Mutations in a minibinder against a bacterial RelE/StbE family toxin

The target is a bacterial type II toxin-antitoxin system mRNA interferase toxin of the RelE/StbE family.

Target sequence: MEKYSSKKKKIIKKIIRFQENPFDSSLKTHKLTGKLTLYWSFSIDYHLKVIFEFIDEETVGLIDIGTHEIYK

Starting binder sequence: MELREAIEEWRSIPAEEIERQKRVWRRLRREGYDAMRRGAEIVAERYLESEEAGQPFAQVELPLELAAARLAQ

Co-folded model of the target and the binder:
Amino acid sequence: MEKYSSKKKKIIKKIIRFQENPFDSSLKTHKLTGKLTLYWSFSIDYHLKVIFEFIDEETVGLIDIGTHEIYK
Amino acid sequence: MELREAIEEWRSIPAEEIERQKRVWRRLRREGYDAMRRGAEIVAERYLESEEAGQPFAQVELPLELAAARLAQ
């Protein structure tokens, strides 16, 4: 239970960092290759990645968040 | 719903609706990081609920601070 709250706080911190600067170096933001070439990824931590795309200059769509093979 | 269909649905939103969303975000940003934190909380909660339920993450739109900063000028 308390680890769930701590995990939540860490995720929130990274999302806020992303909202401030999607290309902050700590996020390791990059475009995906292969079948997902229209999408981007950033890291919440070593295991947890987010797939997203820019909807327009001011908005992103968060497509998936996961701990495995979301790069495929 | 396919990702392409979701994008097309988003693009069909009227310009005045988009501007209303931007006004709300700009106002909340002036009130500090609480507005940004609320958006981040929604995303985090949605992910953790999806993980607990063993279901796919439901897509969500998230506004960026850079857009809010430009609107504040």

All structures and outcomes here are computed predictions, not assay measurements.

Round 1. Up, down, or flat: binding after the binder mutation L62A?

Prediction: Down. In the starting design, L62 on the binder's strand rests against target I15, F18, Q19, V60 and L62, and its backbone pairs with target V60. With alanine, the binder cannot be placed reliably. Alanine can make the same backbone bond, so the likely loss is leucine's hydrophobic bulk.

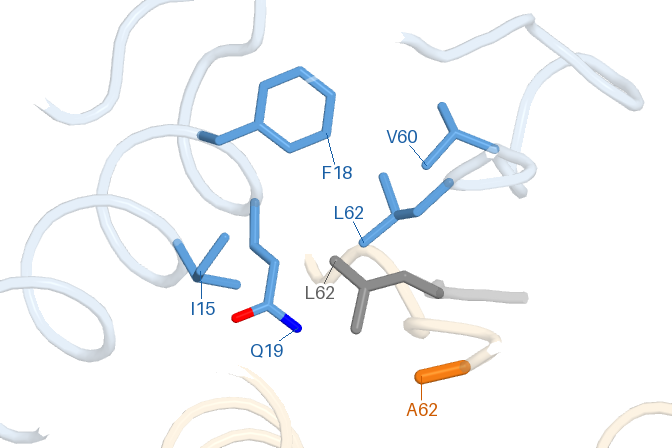
L62A overlaid on the earlier pose near target I15, F18, Q19, V60 and L62, with the old side chain gray, the new one orange and target residues blue. Here and below, any dashes link polar atoms that lie close in one sampled model; the text follows the consensus of the predictions, so the two can differ.

Round 2. Should I prioritize L48D when choosing which binders to make?

Prediction: No, deprioritize it; modelled binding falls far below that of the start. Binder L48, on helix 3, lies against target Y4, K7, K8 and I11, and the variant has no dependable pose. The two lysines might seem to invite an acid, but their long hydrocarbon stems probably join the tyrosine and isoleucine in a surface that prefers a nonpolar partner.

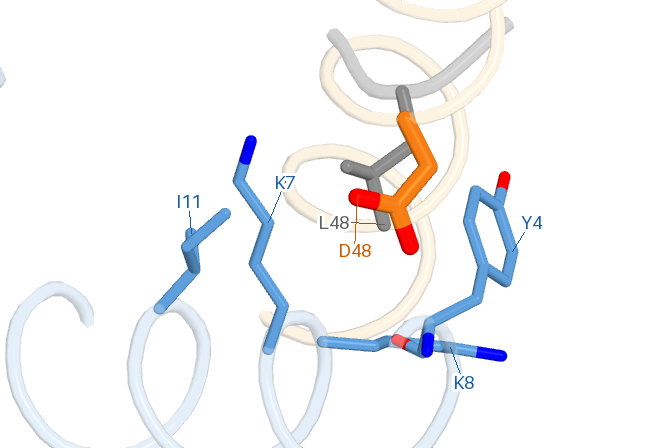
L48D overlaid on the earlier pose, with target Y4, K7, K8 and I11.

Round 3. What is your verdict on L64A: a help, a hindrance, or neither for binding?

Prediction: A large hindrance compared with the start. Binder L64 sits in the loop after the strand, touching target P22, E58 and V60 and bonding backbone to backbone with E58. The variant's placement is uncertain, which suggests that the leucine side chain helps anchor this end of the strand.

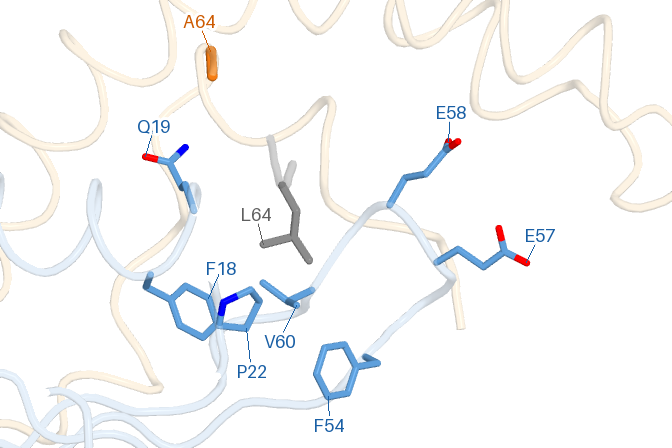
L64A overlaid on the earlier pose, with target residues including P22, E58 and V60.

Round 4. Up, down, or flat: binding after F57Y?

Prediction: Far down from the start. Binder F57, in the loop before the strand, lies on target L62, D64 and I65. Tyrosine adds only a hydroxyl, yet no convincing complex emerges. The site may lack room for that group, or a hydrogen-bond partner to offset burying it.

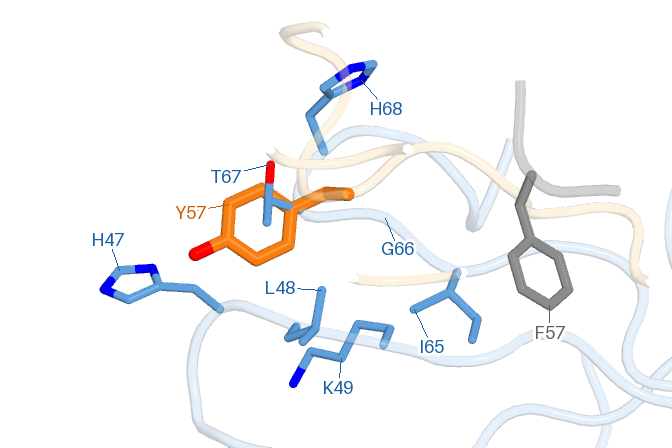
F57Y overlaid on the earlier pose, with target residues including L48, I65 and G66.

Round 5. Should I prioritize L62S over the starting design?

Prediction: No; expected binding drops sharply. Binder L62 normally fills the patch around target I15, F18, V60 and L62, and with serine the pose is unresolved. The penalty exceeds that of alanine, plausibly because serine both removes bulk and brings a polar hydroxyl to a greasy surface.

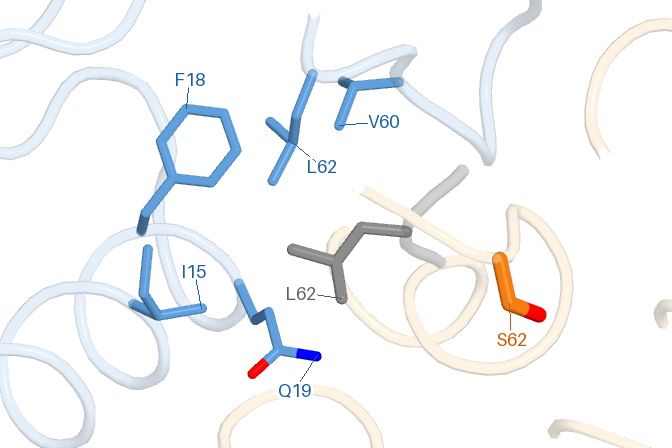
L62S overlaid on the earlier pose, with target I15, F18, Q19, V60 and L62.

Round 6. Is F57L a help, a hindrance, or neither?

Prediction: A large hindrance, so the start remains the best design so far. Leucine keeps the position hydrophobic but gives no trustworthy pose. Taken with F57Y, this suggests that the surface at target L62, D64 and I65 suits the particular size and flat shape of phenylalanine.

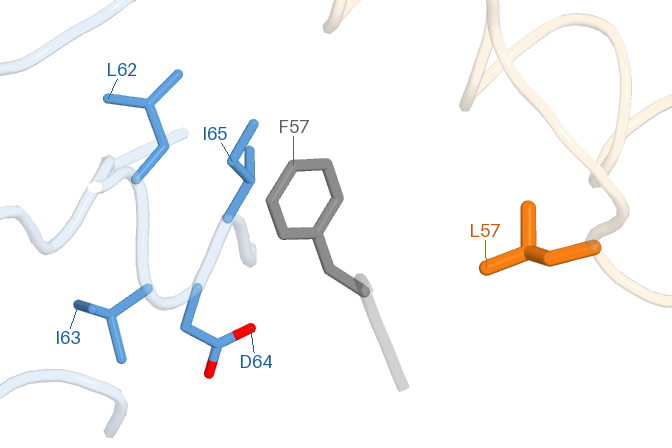
F57L overlaid on the earlier pose, with target L62, I63, D64 and I65.

Round 7. Up, down, or flat: binding after L71R?

Prediction: Up by a wide margin, and L71R is carried forward. Binder L71, on helix 4, has no lasting contact with the target, whereas arginine hydrogen-bonds to the backbone of target E20. Helix 1 also gains contacts: binder L3 with target I51, A6 with target D64, and I7 with target Y39. Binder R37 leaves target I16. The long hydrogen-bond donor may secure helix 4 and help the whole binder settle.

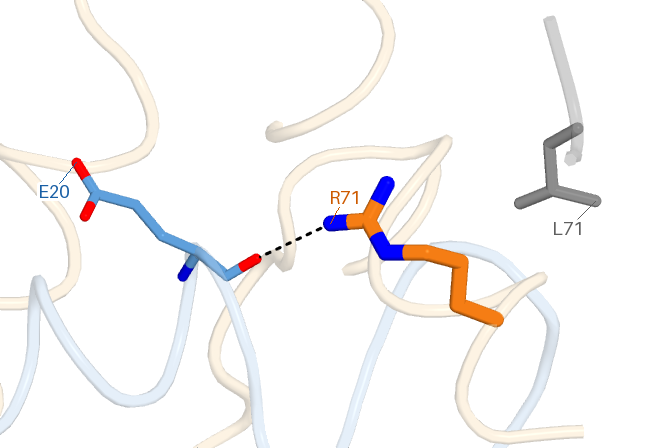
L71R beside target E20, with the old binder overlaid on the new pose.

Round 8. Should I prioritize adding W10S to the L71R design?

Prediction: No; computed binding falls steeply. Binder W10, on helix 1, hydrogen-bonds to target E53 and covers target E53, I55, G61 and I63. Serine touches only target F54. Binder L3 and A6 lose their contacts with target I51 and D64, and binder Q59 loses its bond to the backbone of target I63. The broad indole ring probably seats the helix on the target's strands.

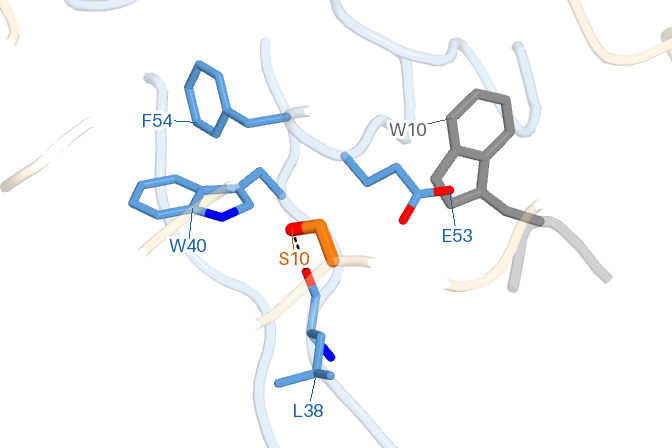
W10S near target L38, W40, E53 and F54, with the old binder overlaid on the new pose.

Round 9. Could you give me your verdict on P63E: a help, a hindrance, or neither?

Prediction: A large hindrance relative to the L71R design. This strand position keeps its backbone hydrogen bond to target Q19. The losses lie on helix 2, where binder I18 leaves target I55, and binder K22 and R26 lose their salt bridges to target D56 and E58. Proline's rigidity may support that arrangement, or an added acid may be unwelcome near this acidic stretch.

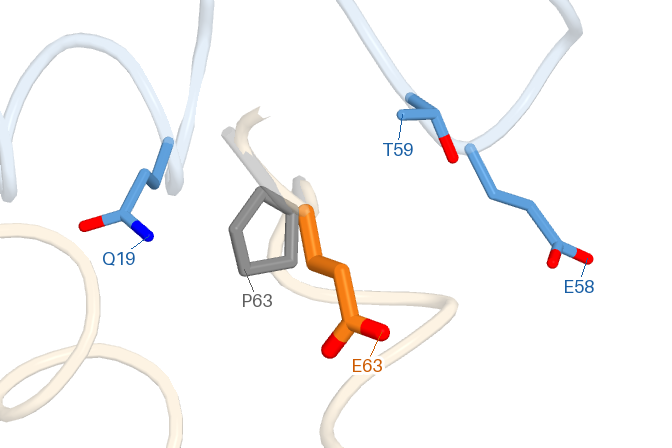
P63E with target Q19, E58 and T59.

Round 10. Up, down, or flat: binding after M36E?

Prediction: About flat, and the mutation is not kept. On binder helix 3, glutamate does what methionine does, leaning on target Q19 and hydrogen-bonding to it through the binder backbone. Binder L64 picks up target T59 with no evident benefit. The preserved contacts are consistent with the lack of change.

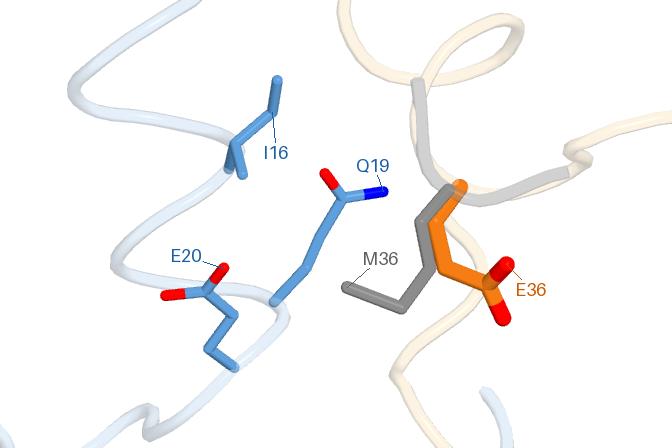
M36E with target I16, Q19 and E20.

Round 11. Should A72V be a priority when choosing binders to make?

Prediction: No; modelled binding is much weaker than with L71R alone. Binder A72, on helix 4, nestles against target F23 and F54, while valine holds no stable contact. Binder W10 also loses its bond to target E53, and both W10 and I18 come away from target I55. A branched side chain may be too bulky here, and valine is less suited to a helix.

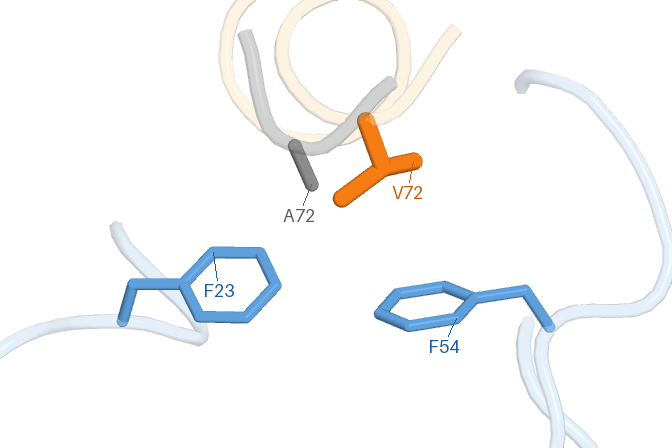
A72V with target F23 and F54.

Round 12. With L71R in place, is L62A a help, a hindrance, or neither?

Prediction: A hindrance. Alanine only grazes target V60 and L62, giving up leucine's reach to target I15, F18 and Q19. Binder V60 loses its packing and backbone pairing with target L62, and binder R26 its salt bridge to target E58. New contacts, including a backbone bond from binder L64 to target V60, do not compensate. The leucine appears to steady the pairing between the strands.

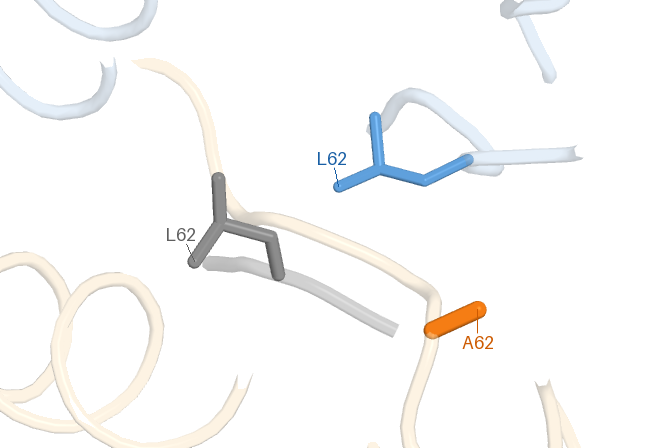
L62A beside target L62, with the old binder overlaid on the new pose.

Round 13. Up, down, or flat: binding after M36Q?

Prediction: Far down from the best design so far. Glutamine keeps methionine's contacts with target Q19 and adds hydrogen bonds to target E20 and the backbone of target I16. The contacts do not explain the drop, especially as the similarly sized glutamate is tolerated. Extra hydrogen bonds in a model do not guarantee a better design.

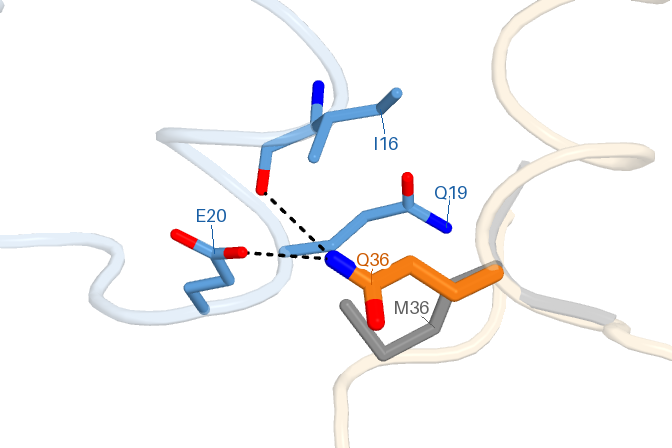
M36Q with target I16, Q19 and E20.

Round 14. Should I prioritize A44W over the best design so far?

Prediction: No; expected binding falls a long way. Binder A44, on helix 3, fits closely against target I11 and I12. Tryptophan instead meets target Y4, K7, K8 and I11, and the binder moves. Binder Y33 and R37 gain contacts around target I16, but L3, A6 and I7 on helix 1 lose theirs with target I51, D64 and Y39. The ring seems to lever the binder out of position.

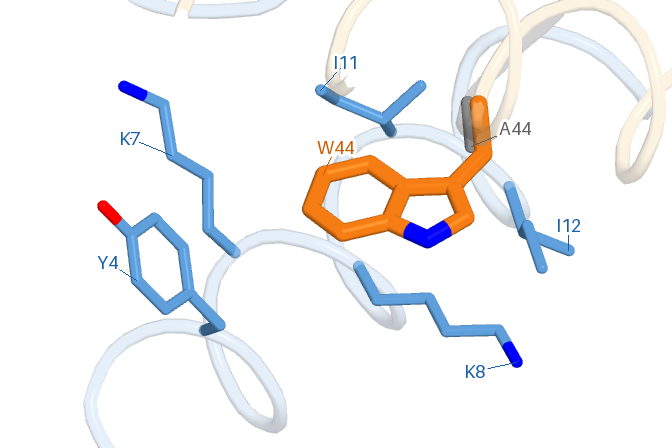
A44W with target Y4, K7, K8, I11 and I12.

Round 15. What is your verdict on K22Y: a help, a hindrance, or neither?

Prediction: A large hindrance against the L71R design. Binder K22, on helix 2, forms a salt bridge with target D56, while tyrosine finds no consistent partner. Binder R37 regains target I16, but binder L3, A6 and I7 lose packing. A positive charge probably helps hold helix 2 at this acidic part of the target.

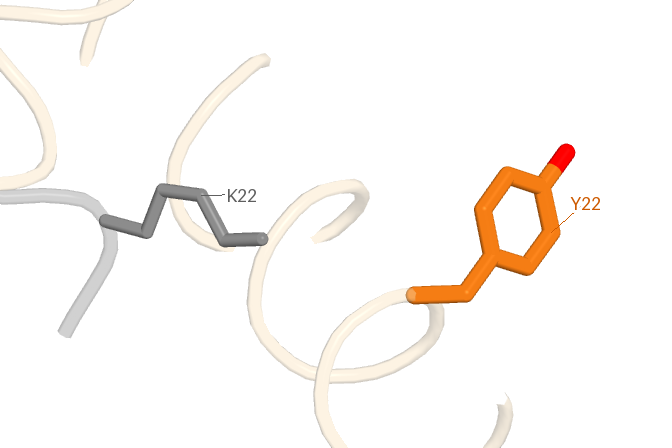
K22Y with the old binder overlaid on the new pose and no target residue near enough to draw.

Round 16. Up, down, or flat: binding after E61R?

Prediction: Down from the best design so far. At this position on the binder's strand, both side chains lie against target I55 and T59. Binder L3, I7 and L64 gain contacts with target I70, L36 and F54 respectively, while binder E51 loses its salt bridge to target K7. These mixed changes do not clearly account for the decline.

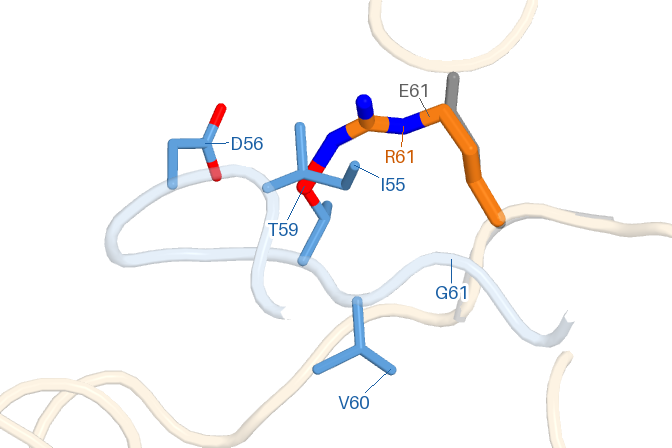
E61R with target I55, D56, T59, V60 and G61.

Round 17. Should I prioritize E2R when choosing which binders to make?

Prediction: Yes, prioritize it; computed binding rises, and E2R is carried forward with L71R. Binder E2, on helix 1, has no persistent target contact. Arginine forms a salt bridge with target D64, hydrogen-bonds to the backbone of target I65, rests on target I70 and pairs its backbone with target K72. Binder M1 gains target K72 and binder F57 gains target I63, though binder E51 loses its bridge to target K7. Reversing the charge near an aspartate plausibly pins down this end of the helix.

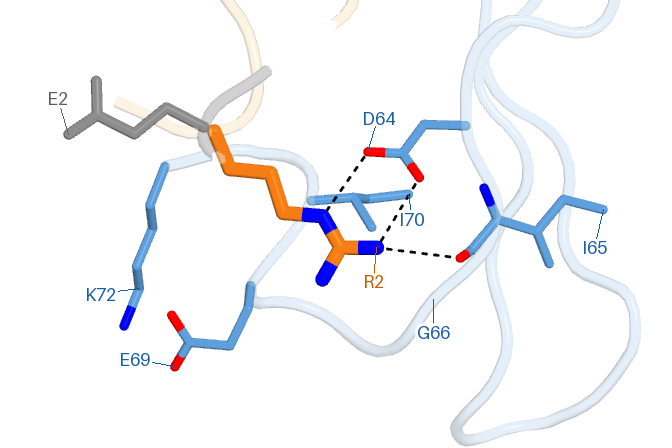
E2R with target residues including D64, I65, I70 and K72.

Round 18. Added to E2R/L71R, is Q21I a help, a hindrance, or neither?

Prediction: A large hindrance. Neither side chain at this helix 2 position keeps contact with the target. Even so, binder M1 loses its packing and R2 its backbone bond with target K72, and binder R11 loses a hydrogen bond to target Y39. No local contact explains this; an indirect effect on the binder's shape is possible.

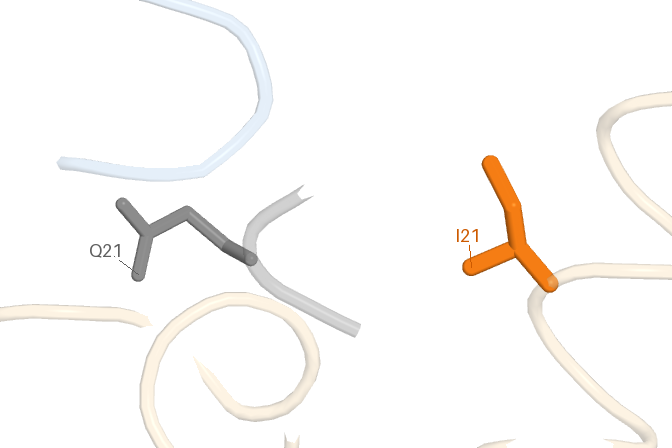
Q21I with the old binder overlaid on the new pose and no target residue within drawing range.

Round 19. Up, down, or flat: binding after L48K?

Prediction: Far down from E2R/L71R. Binder L48 still lies against target Y4, K7, K8 and I11, and with lysine no reliable complex is found. Repulsion from the target lysines may contribute, but aspartate also fares badly here, so the simpler inference is that the site needs nonpolar packing.

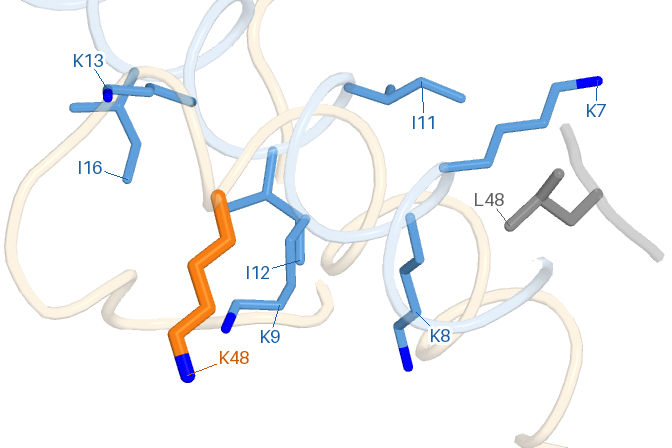
L48K overlaid on the earlier pose, with target residues including K7, K8, I11 and I12.

The best design overall is E2R/L71R, which has a confidently modelled interface and is predicted to bind far better than the start.

Final binder sequence: MRLREAIEEWRSIPAEEIERQKRVWRRLRREGYDAMRRGAEIVAERYLESEEAGQPFAQVELPLELAAARRAQ

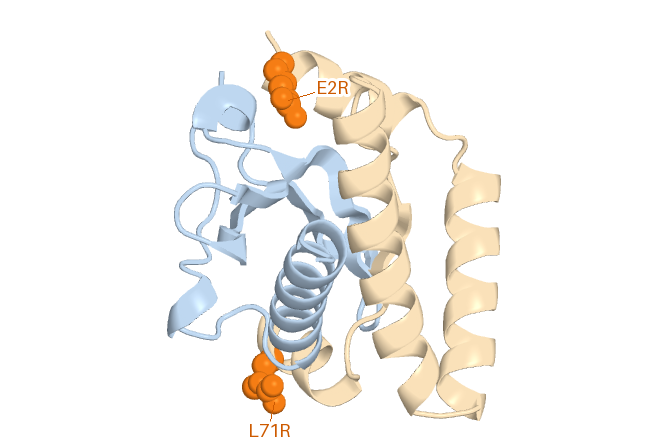
The whole final complex, with the target pale blue, the binder pale orange and the E2R/L71R side chains as orange spheres.

The predictions favor a binder that pairs a strand with target V60 and L62 and surrounds that pairing with well-fitted hydrophobic side chains. On the binder, that means leucine at 62 and 64, phenylalanine at 57, leucine at 48 against the target helix, and tryptophan at 10 across the target's strands. Close approaches at binder positions 44 and 72 favor alanine.

Around this core, they favor long, positively charged side chains with specific partners: binder R2 with target D64, binder K22 with target D56, and binder R71 with the backbone of target E20. Positive charge is not favored everywhere, since binder position 61 does better as glutamate.

The changes to avoid, by these predictions, are shrinking the hydrophobic anchors, putting either charge at binder position 48, swapping F57 for tyrosine or leucine, and enlarging A44 or A72. Binder P63 and Q21 are best kept, although their roles seem indirect, and position 36 accepts methionine or glutamate but fares poorly as glutamine.